Side-chain preferences of a nanobody modelled against N(4)-acetylcytidine amidohydrolase

The target is N(4)-acetylcytidine amidohydrolase from Yersinia pseudotuberculosis serotype IB.

Target sequence: MNREITFFGRFEADILADRKTITIRDSSESDFRSGEVLRVCRNEDGVFFCHIKVKSVTPVTLDGLSERHAEQENMSLDELKKVIKAIYPGLDRFYVIEFTRC

Starting nanobody sequence: QVQLQESGGGLVQAGGSLRLSCTTSGFTSVGLIWSWFRQAPGEEREFVGAIFVLLGMADYADSVKGRFTISRDNAKNTFYLQMNSLKTEDTAVYYCAAKKFTGSRRYEGYKYWGQGTQVTVSS

All structures are computed models, and all effects on binding are predicted from them rather than measured.

The first trial, L54I+Y107E (numbered sequentially along the chain), comes out behind in the prediction. In the starting design, which remains the incumbent, L54 in CDR2 rests on target A86 and Y107 in CDR3 on target D45 and G46. The variant cannot be placed reliably, so its contacts are unknown. A glutamate might be repelled by target D45, but neither edit is tested alone.

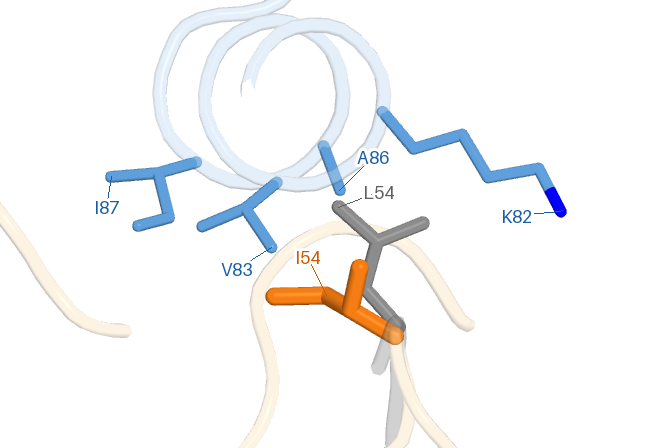
L54I near target K82, V83, A86 and I87, with the old binder overlaid on the new pose, the old side chain gray, the new one orange and target residues blue. The close-ups each come from a single predicted structure, whose polar contacts are dashed; only those that persist from model to model count as bonds in the text.

R106S+Y107F is predicted to be harmless, but brings no gain and is not kept. Serine lies against target E4 as arginine did, while phenylalanine retains target D45 and G46 and adds N43. The ring at 107 appears able to do this packing without its hydroxyl.

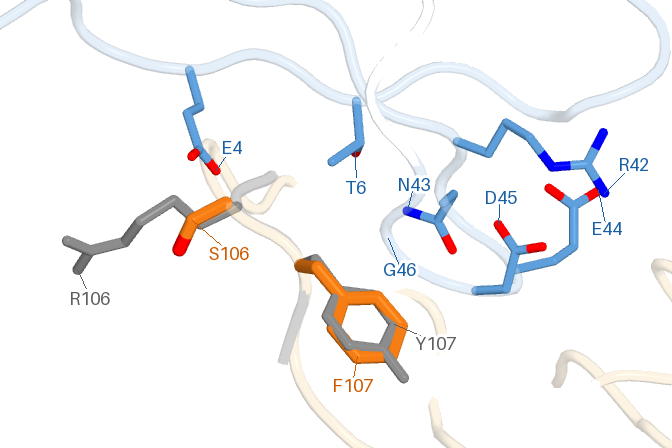
R106S+Y107F beside target E4, T6 and R42 to G46.

With F101V+G103L, predicted affinity is about unchanged, and the incumbent stands. Binder F101 packs against target N43 and I87, whereas the smaller valine only grazes F8 and I87. Leucine at 103 reaches target F8, R25 and I87, where glycine merely brushed S28, so one edit may offset the other.

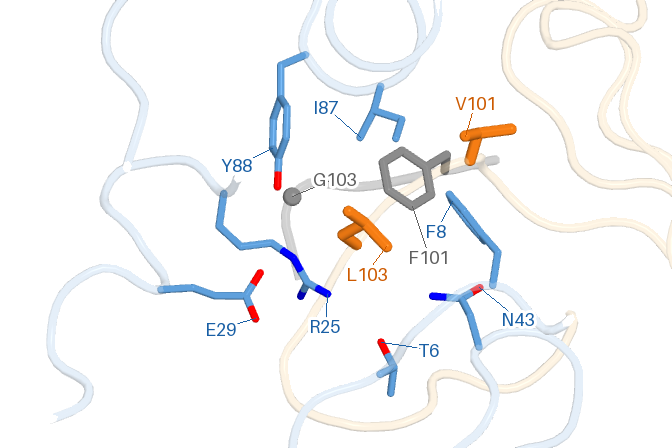
F101V+G103L among target F8, R25, N43 and I87, with the old binder overlaid on the new pose.

I33L comes out slightly ahead in the prediction and becomes the incumbent. The CDR1 isoleucine only skims target F8 and N43, while leucine settles against F8 and E44. Binder F52 also gains contact with target A86. Moving the branch point outward seems to improve the fit at the same volume.

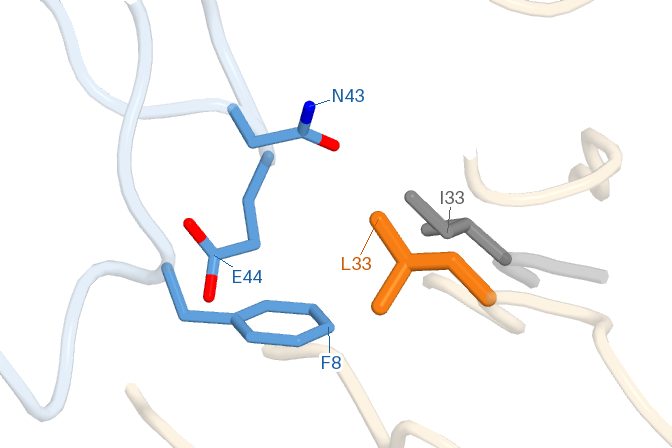
I33L beside target F8, N43 and E44.

With M57Y+G103N, predicted affinity rises sharply, and both edits are carried forward. Tyrosine keeps methionine's contact with target R10 but not that with F8. At 103, glycine's marginal contacts give way to packing against target R25, I87 and Y88 and a hydrogen bond to Y88. Next along CDR3, S104 gains a hydrogen bond to target T6, and the R105 backbone pairs with that of T6. Asparagine may help seat the loop, although this trial does not separate the two edits.

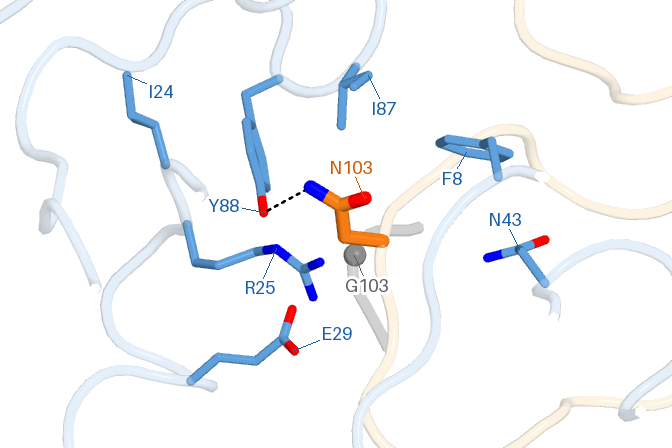
G103N among target R25, E29, I87 and Y88.

T102W+N103W is predicted to destabilize the complex greatly and is discarded. Position 102 keeps its backbone hydrogen bond to target N43. Tryptophan at 103 lies against target I24, R25 and Y88, but gives up asparagine's bond to Y88 and its contact with I87. Binder F101 also loses target I87. The two large rings may be too much for this stretch of loop.

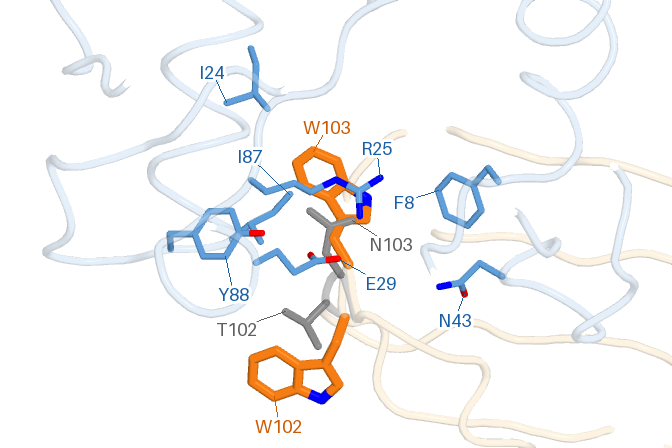
T102W+N103W among target I24, R25, N43, I87 and Y88.

N103D alone is far inferior by the score, so asparagine stays. Aspartate forms a salt bridge and a backbone hydrogen bond with target R25, but abandons I87 and Y88. The bonds that binder S104 and R105 had gained to target T6 also disappear. Since the two side chains are nearly the same size, the result suggests that the neutral amide, which can donate a hydrogen bond, is worth more here than a charge pair.

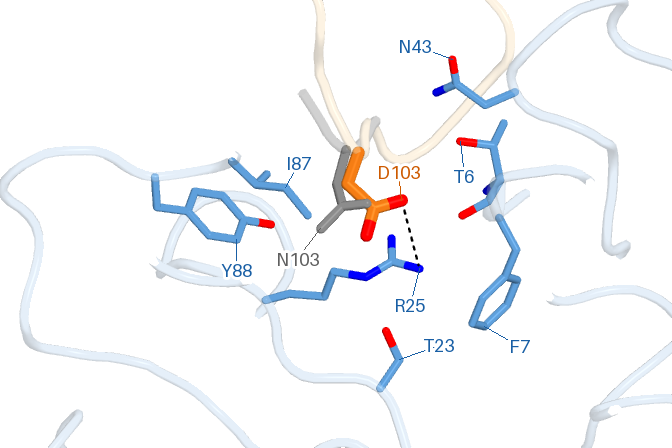
N103D near target T6, R25, I87 and Y88.

Predicted affinity falls with F52L+Y110H, and neither edit is kept. Leucine reaches target F8 from a position that has no consistent contact in the incumbent. Binder Y110, however, packs against target E44 and hydrogen-bonds to its backbone, whereas histidine hardly reaches it. The shorter ring is a plausible cause, though it is not isolated.

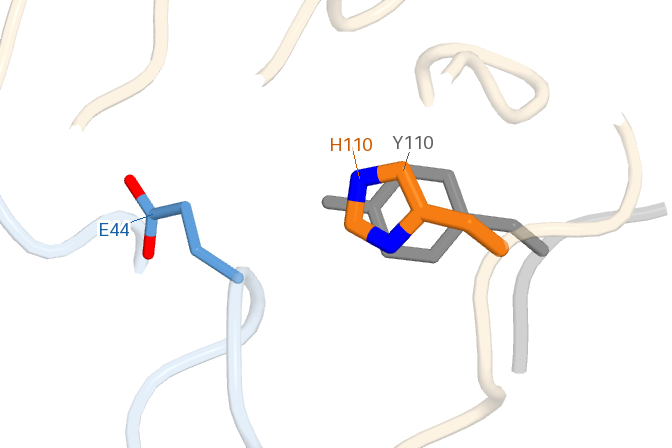
Y110H beside target E44.

D59L+S104H is predicted to be harmful and is set aside. Leucine trades aspartate's salt bridge with target R42 for packing against G9 and E44, removing a negative charge near E44. Histidine preserves the backbone bonds from 104 to target T6 but lacks the one made by the serine hydroxyl. Either polar loss could outweigh the new contacts.

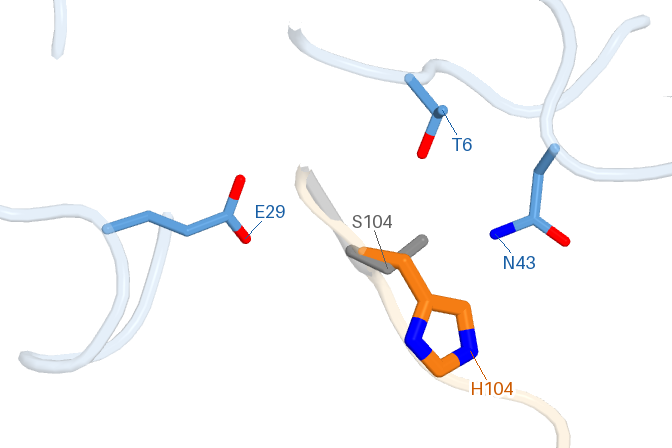
S104H near target T6, E29 and N43.

F101L+N103D comes out far behind in the prediction, leaving the incumbent in place. Leucine retains target F8 and I87, loses A86 and adds a backbone hydrogen bond to N43. Aspartate loses asparagine's hold on target R25, I87 and Y88. The binder shifts, and its S104 no longer pairs backbones with target T6. Given its effect alone, N103D is the likelier cause.

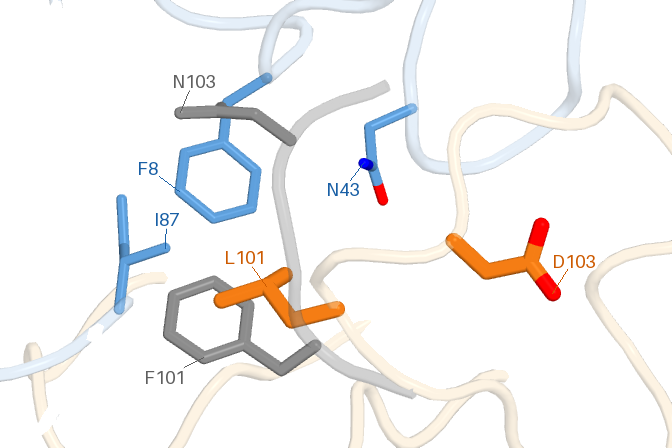
F101L+N103D near target F8, N43 and I87, with the old binder overlaid on the new pose.

Y57K is about level by the score and is not adopted. Tyrosine's packing against target R10 is replaced by a positive charge close to that arginine, and binder D59 loses its salt bridge to target R42. New contacts from binder F52 to target R10 and E44 may compensate. The ring at 57 does not appear essential.

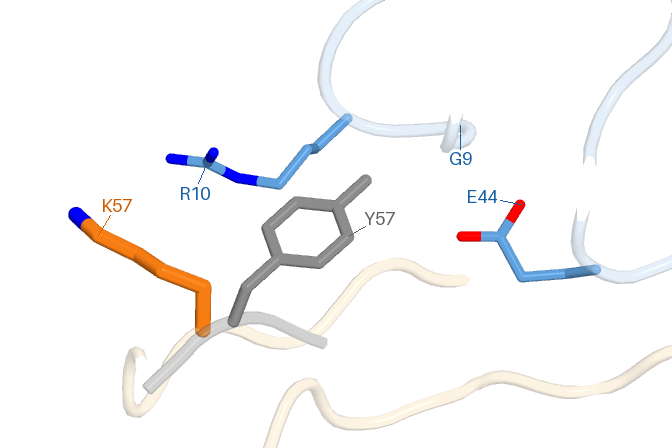
Y57K beside target G9, R10 and E44.

F101L+T102K is predicted to stabilize the complex and becomes the incumbent. Leucine holds target F8 and I87 while giving up phenylalanine's contact with A86, and lysine keeps threonine's backbone bond to target N43. Binder F52 gains target E44, and binder D59 exchanges its salt bridge with target R42 for a hydrogen bond to the R10 backbone. Contacts at the edited positions do not themselves explain the gain.

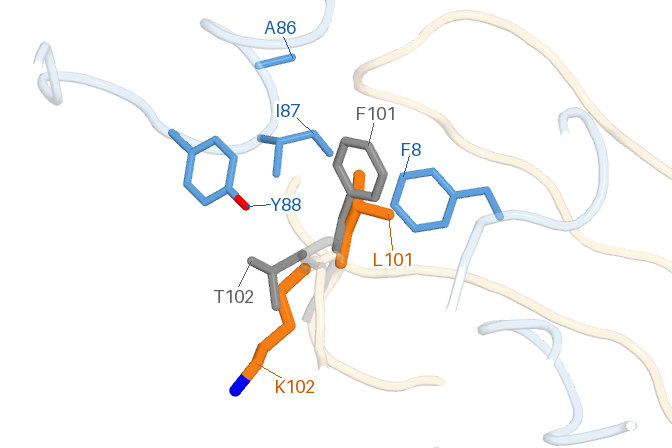
F101L+T102K near target F8, A86, I87 and Y88.

D59L, now on its own, is inferior by the score, and aspartate is retained. Leucine packs against target R42 and E44 but cannot supply the hydrogen bond to the R10 backbone, and binder L101 slips off target I87. Together with the earlier paired trial, this suggests that a polar contact from 59 is worth the nearness of the like-charged target E44.

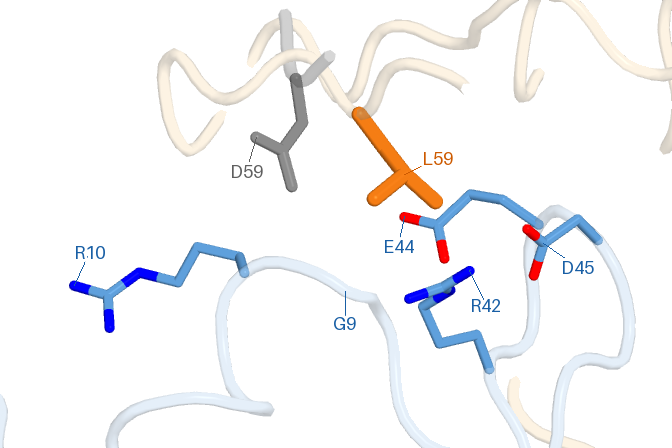
D59L among target G9, R10, R42 and E44.

With Y107S+Y110K, predicted affinity falls steeply, and the incumbent holds. Binder Y107 spans target N43, E44, D45 and G46, of which serine touches only G46. Lysine at 110 loses tyrosine's packing and hydrogen bond with target E44 and finds no lasting partner, despite its complementary charge. This acidic loop seems better served by aromatic cover, though the share of each edit is unknown.

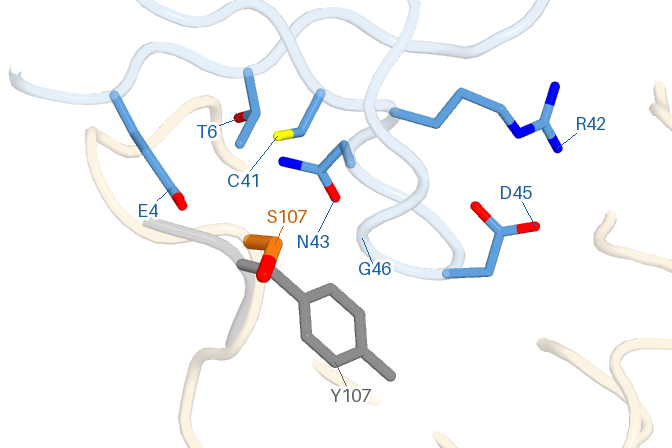
Y107S near target R42, N43, D45 and G46.

K99H+R105S is predicted to be very harmful and is dropped. In the incumbent, K99 hydrogen-bonds to both the backbone and side chain of target N43. Binder R105 pairs backbones with target I5 and T6, bonds to the S28 backbone, lies against E29 and F32, and forms a salt bridge with D31. The variant yields no trustworthy arrangement, so damage to these networks by the shorter side chains can only be inferred.

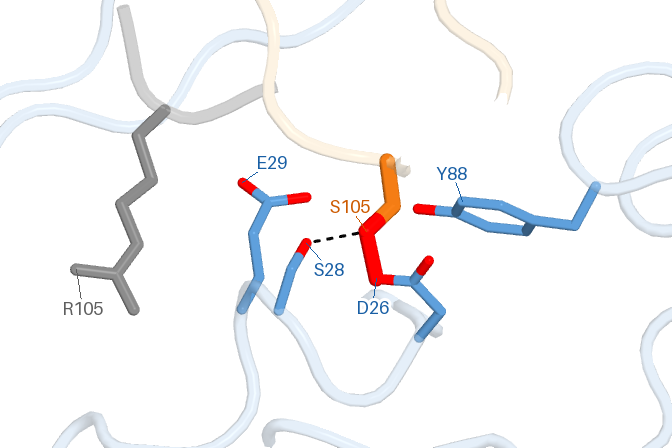
R105S near target D26, S28, E29 and Y88, with the old binder overlaid on the new pose.

V30I+R106S is far inferior by the score and is not carried forward. Neither residue at binder position 30 engages the target consistently, and both at 106 only brush target E4 and T6. These contacts do not explain the result, and R106S was tolerated in an earlier pairing. The effect may be indirect, as binder L33, D59 and L101 lose their links to target E44, R10 and I87, respectively.

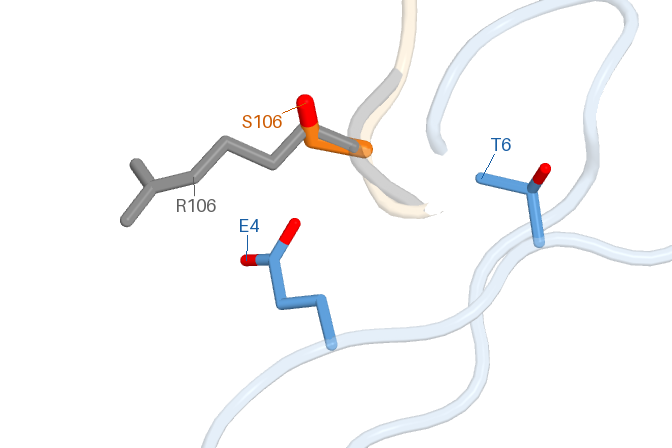
R106S beside target E4 and T6.

The reversion L101F comes out behind in the prediction, so leucine remains. Both side chains contact target F8 and I87, but with phenylalanine, binder F52 moves from target F8 and E44 to A86, and binder D59 loses its bond to target R10. The trial isolates a preference for leucine in this background, perhaps because the larger ring disturbs CDR2.

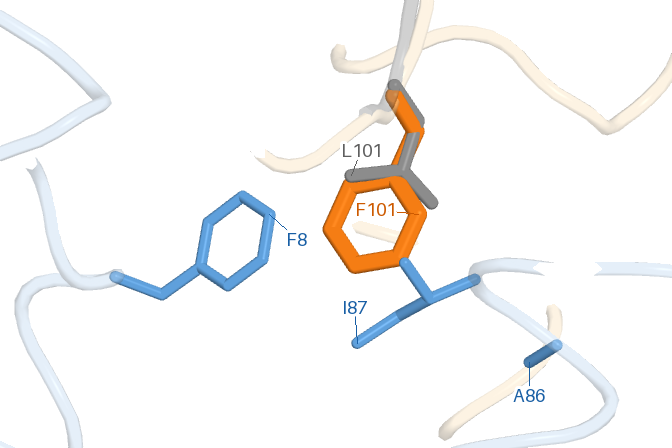
L101F among target F8, A86 and I87.

R105S alone is predicted to destabilize the complex severely and is rejected. Serine keeps the backbone pairing with target I5, and touches E29 while making a backbone hydrogen bond to it. Arginine's links to target T6, S28, D31 and F32 are lost, as is the bond from binder K102 to target N43. Arginine's reach and charge appear to anchor the loop despite the nearby positive target R3, and their loss could account for much of the K99H+R105S result.

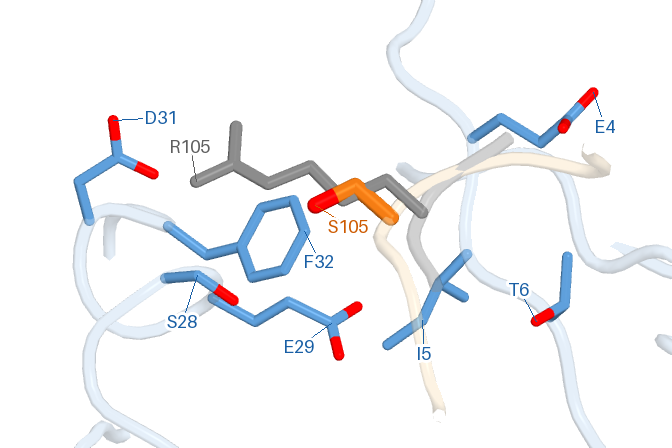
R105S among target I5, T6, S28, E29, D31 and F32.

The best design overall carries I33L+M57Y+F101L+T102K+G103N. It comes out far ahead of the starting nanobody in the prediction, and its interface is modelled with confidence.

Final sequence: QVQLQESGGGLVQAGGSLRLSCTTSGFTSVGLLWSWFRQAPGEEREFVGAIFVLLGYADYADSVKGRFTISRDNAKNTFYLQMNSLKTEDTAVYYCAAKKLKNSRRYEGYKYWGQGTQVTVSS

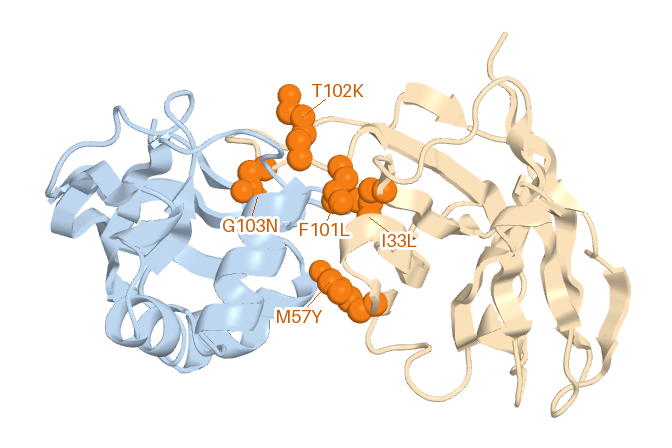
The whole final complex, with the target pale blue, the binder pale orange and side chains that differ from the start shown as orange spheres.

The predictions favor a binder whose CDR3 pairs with the backbone of target I5 and T6 through positions 104 and 105. Single edits give the clearest support to four binder residues: arginine at 105, reaching target S28, D31 and F32; asparagine at 103, bonding to target Y88; leucine rather than phenylalanine at 101, against target F8 and I87; and a hydrogen-bonding aspartate at 59, near target R10. Leucine at 33 adds a slight predicted benefit.

Paired edits suggest, less directly, keeping a small hydroxyl side chain at 104, lysine at 99 for target N43, and an aromatic ring at 107 with tyrosine at 110 over the target loop from N43 to G46. Binder position 57 accepts tyrosine or lysine, while 102 binds through its backbone and its lysine is never tested alone. The predictions disfavor aspartate at 103, paired tryptophans at 102 and 103, serine at 105 and leucine at 59. On this surface, a new salt bridge or added nonpolar packing appears a poor exchange for established hydrogen bonds.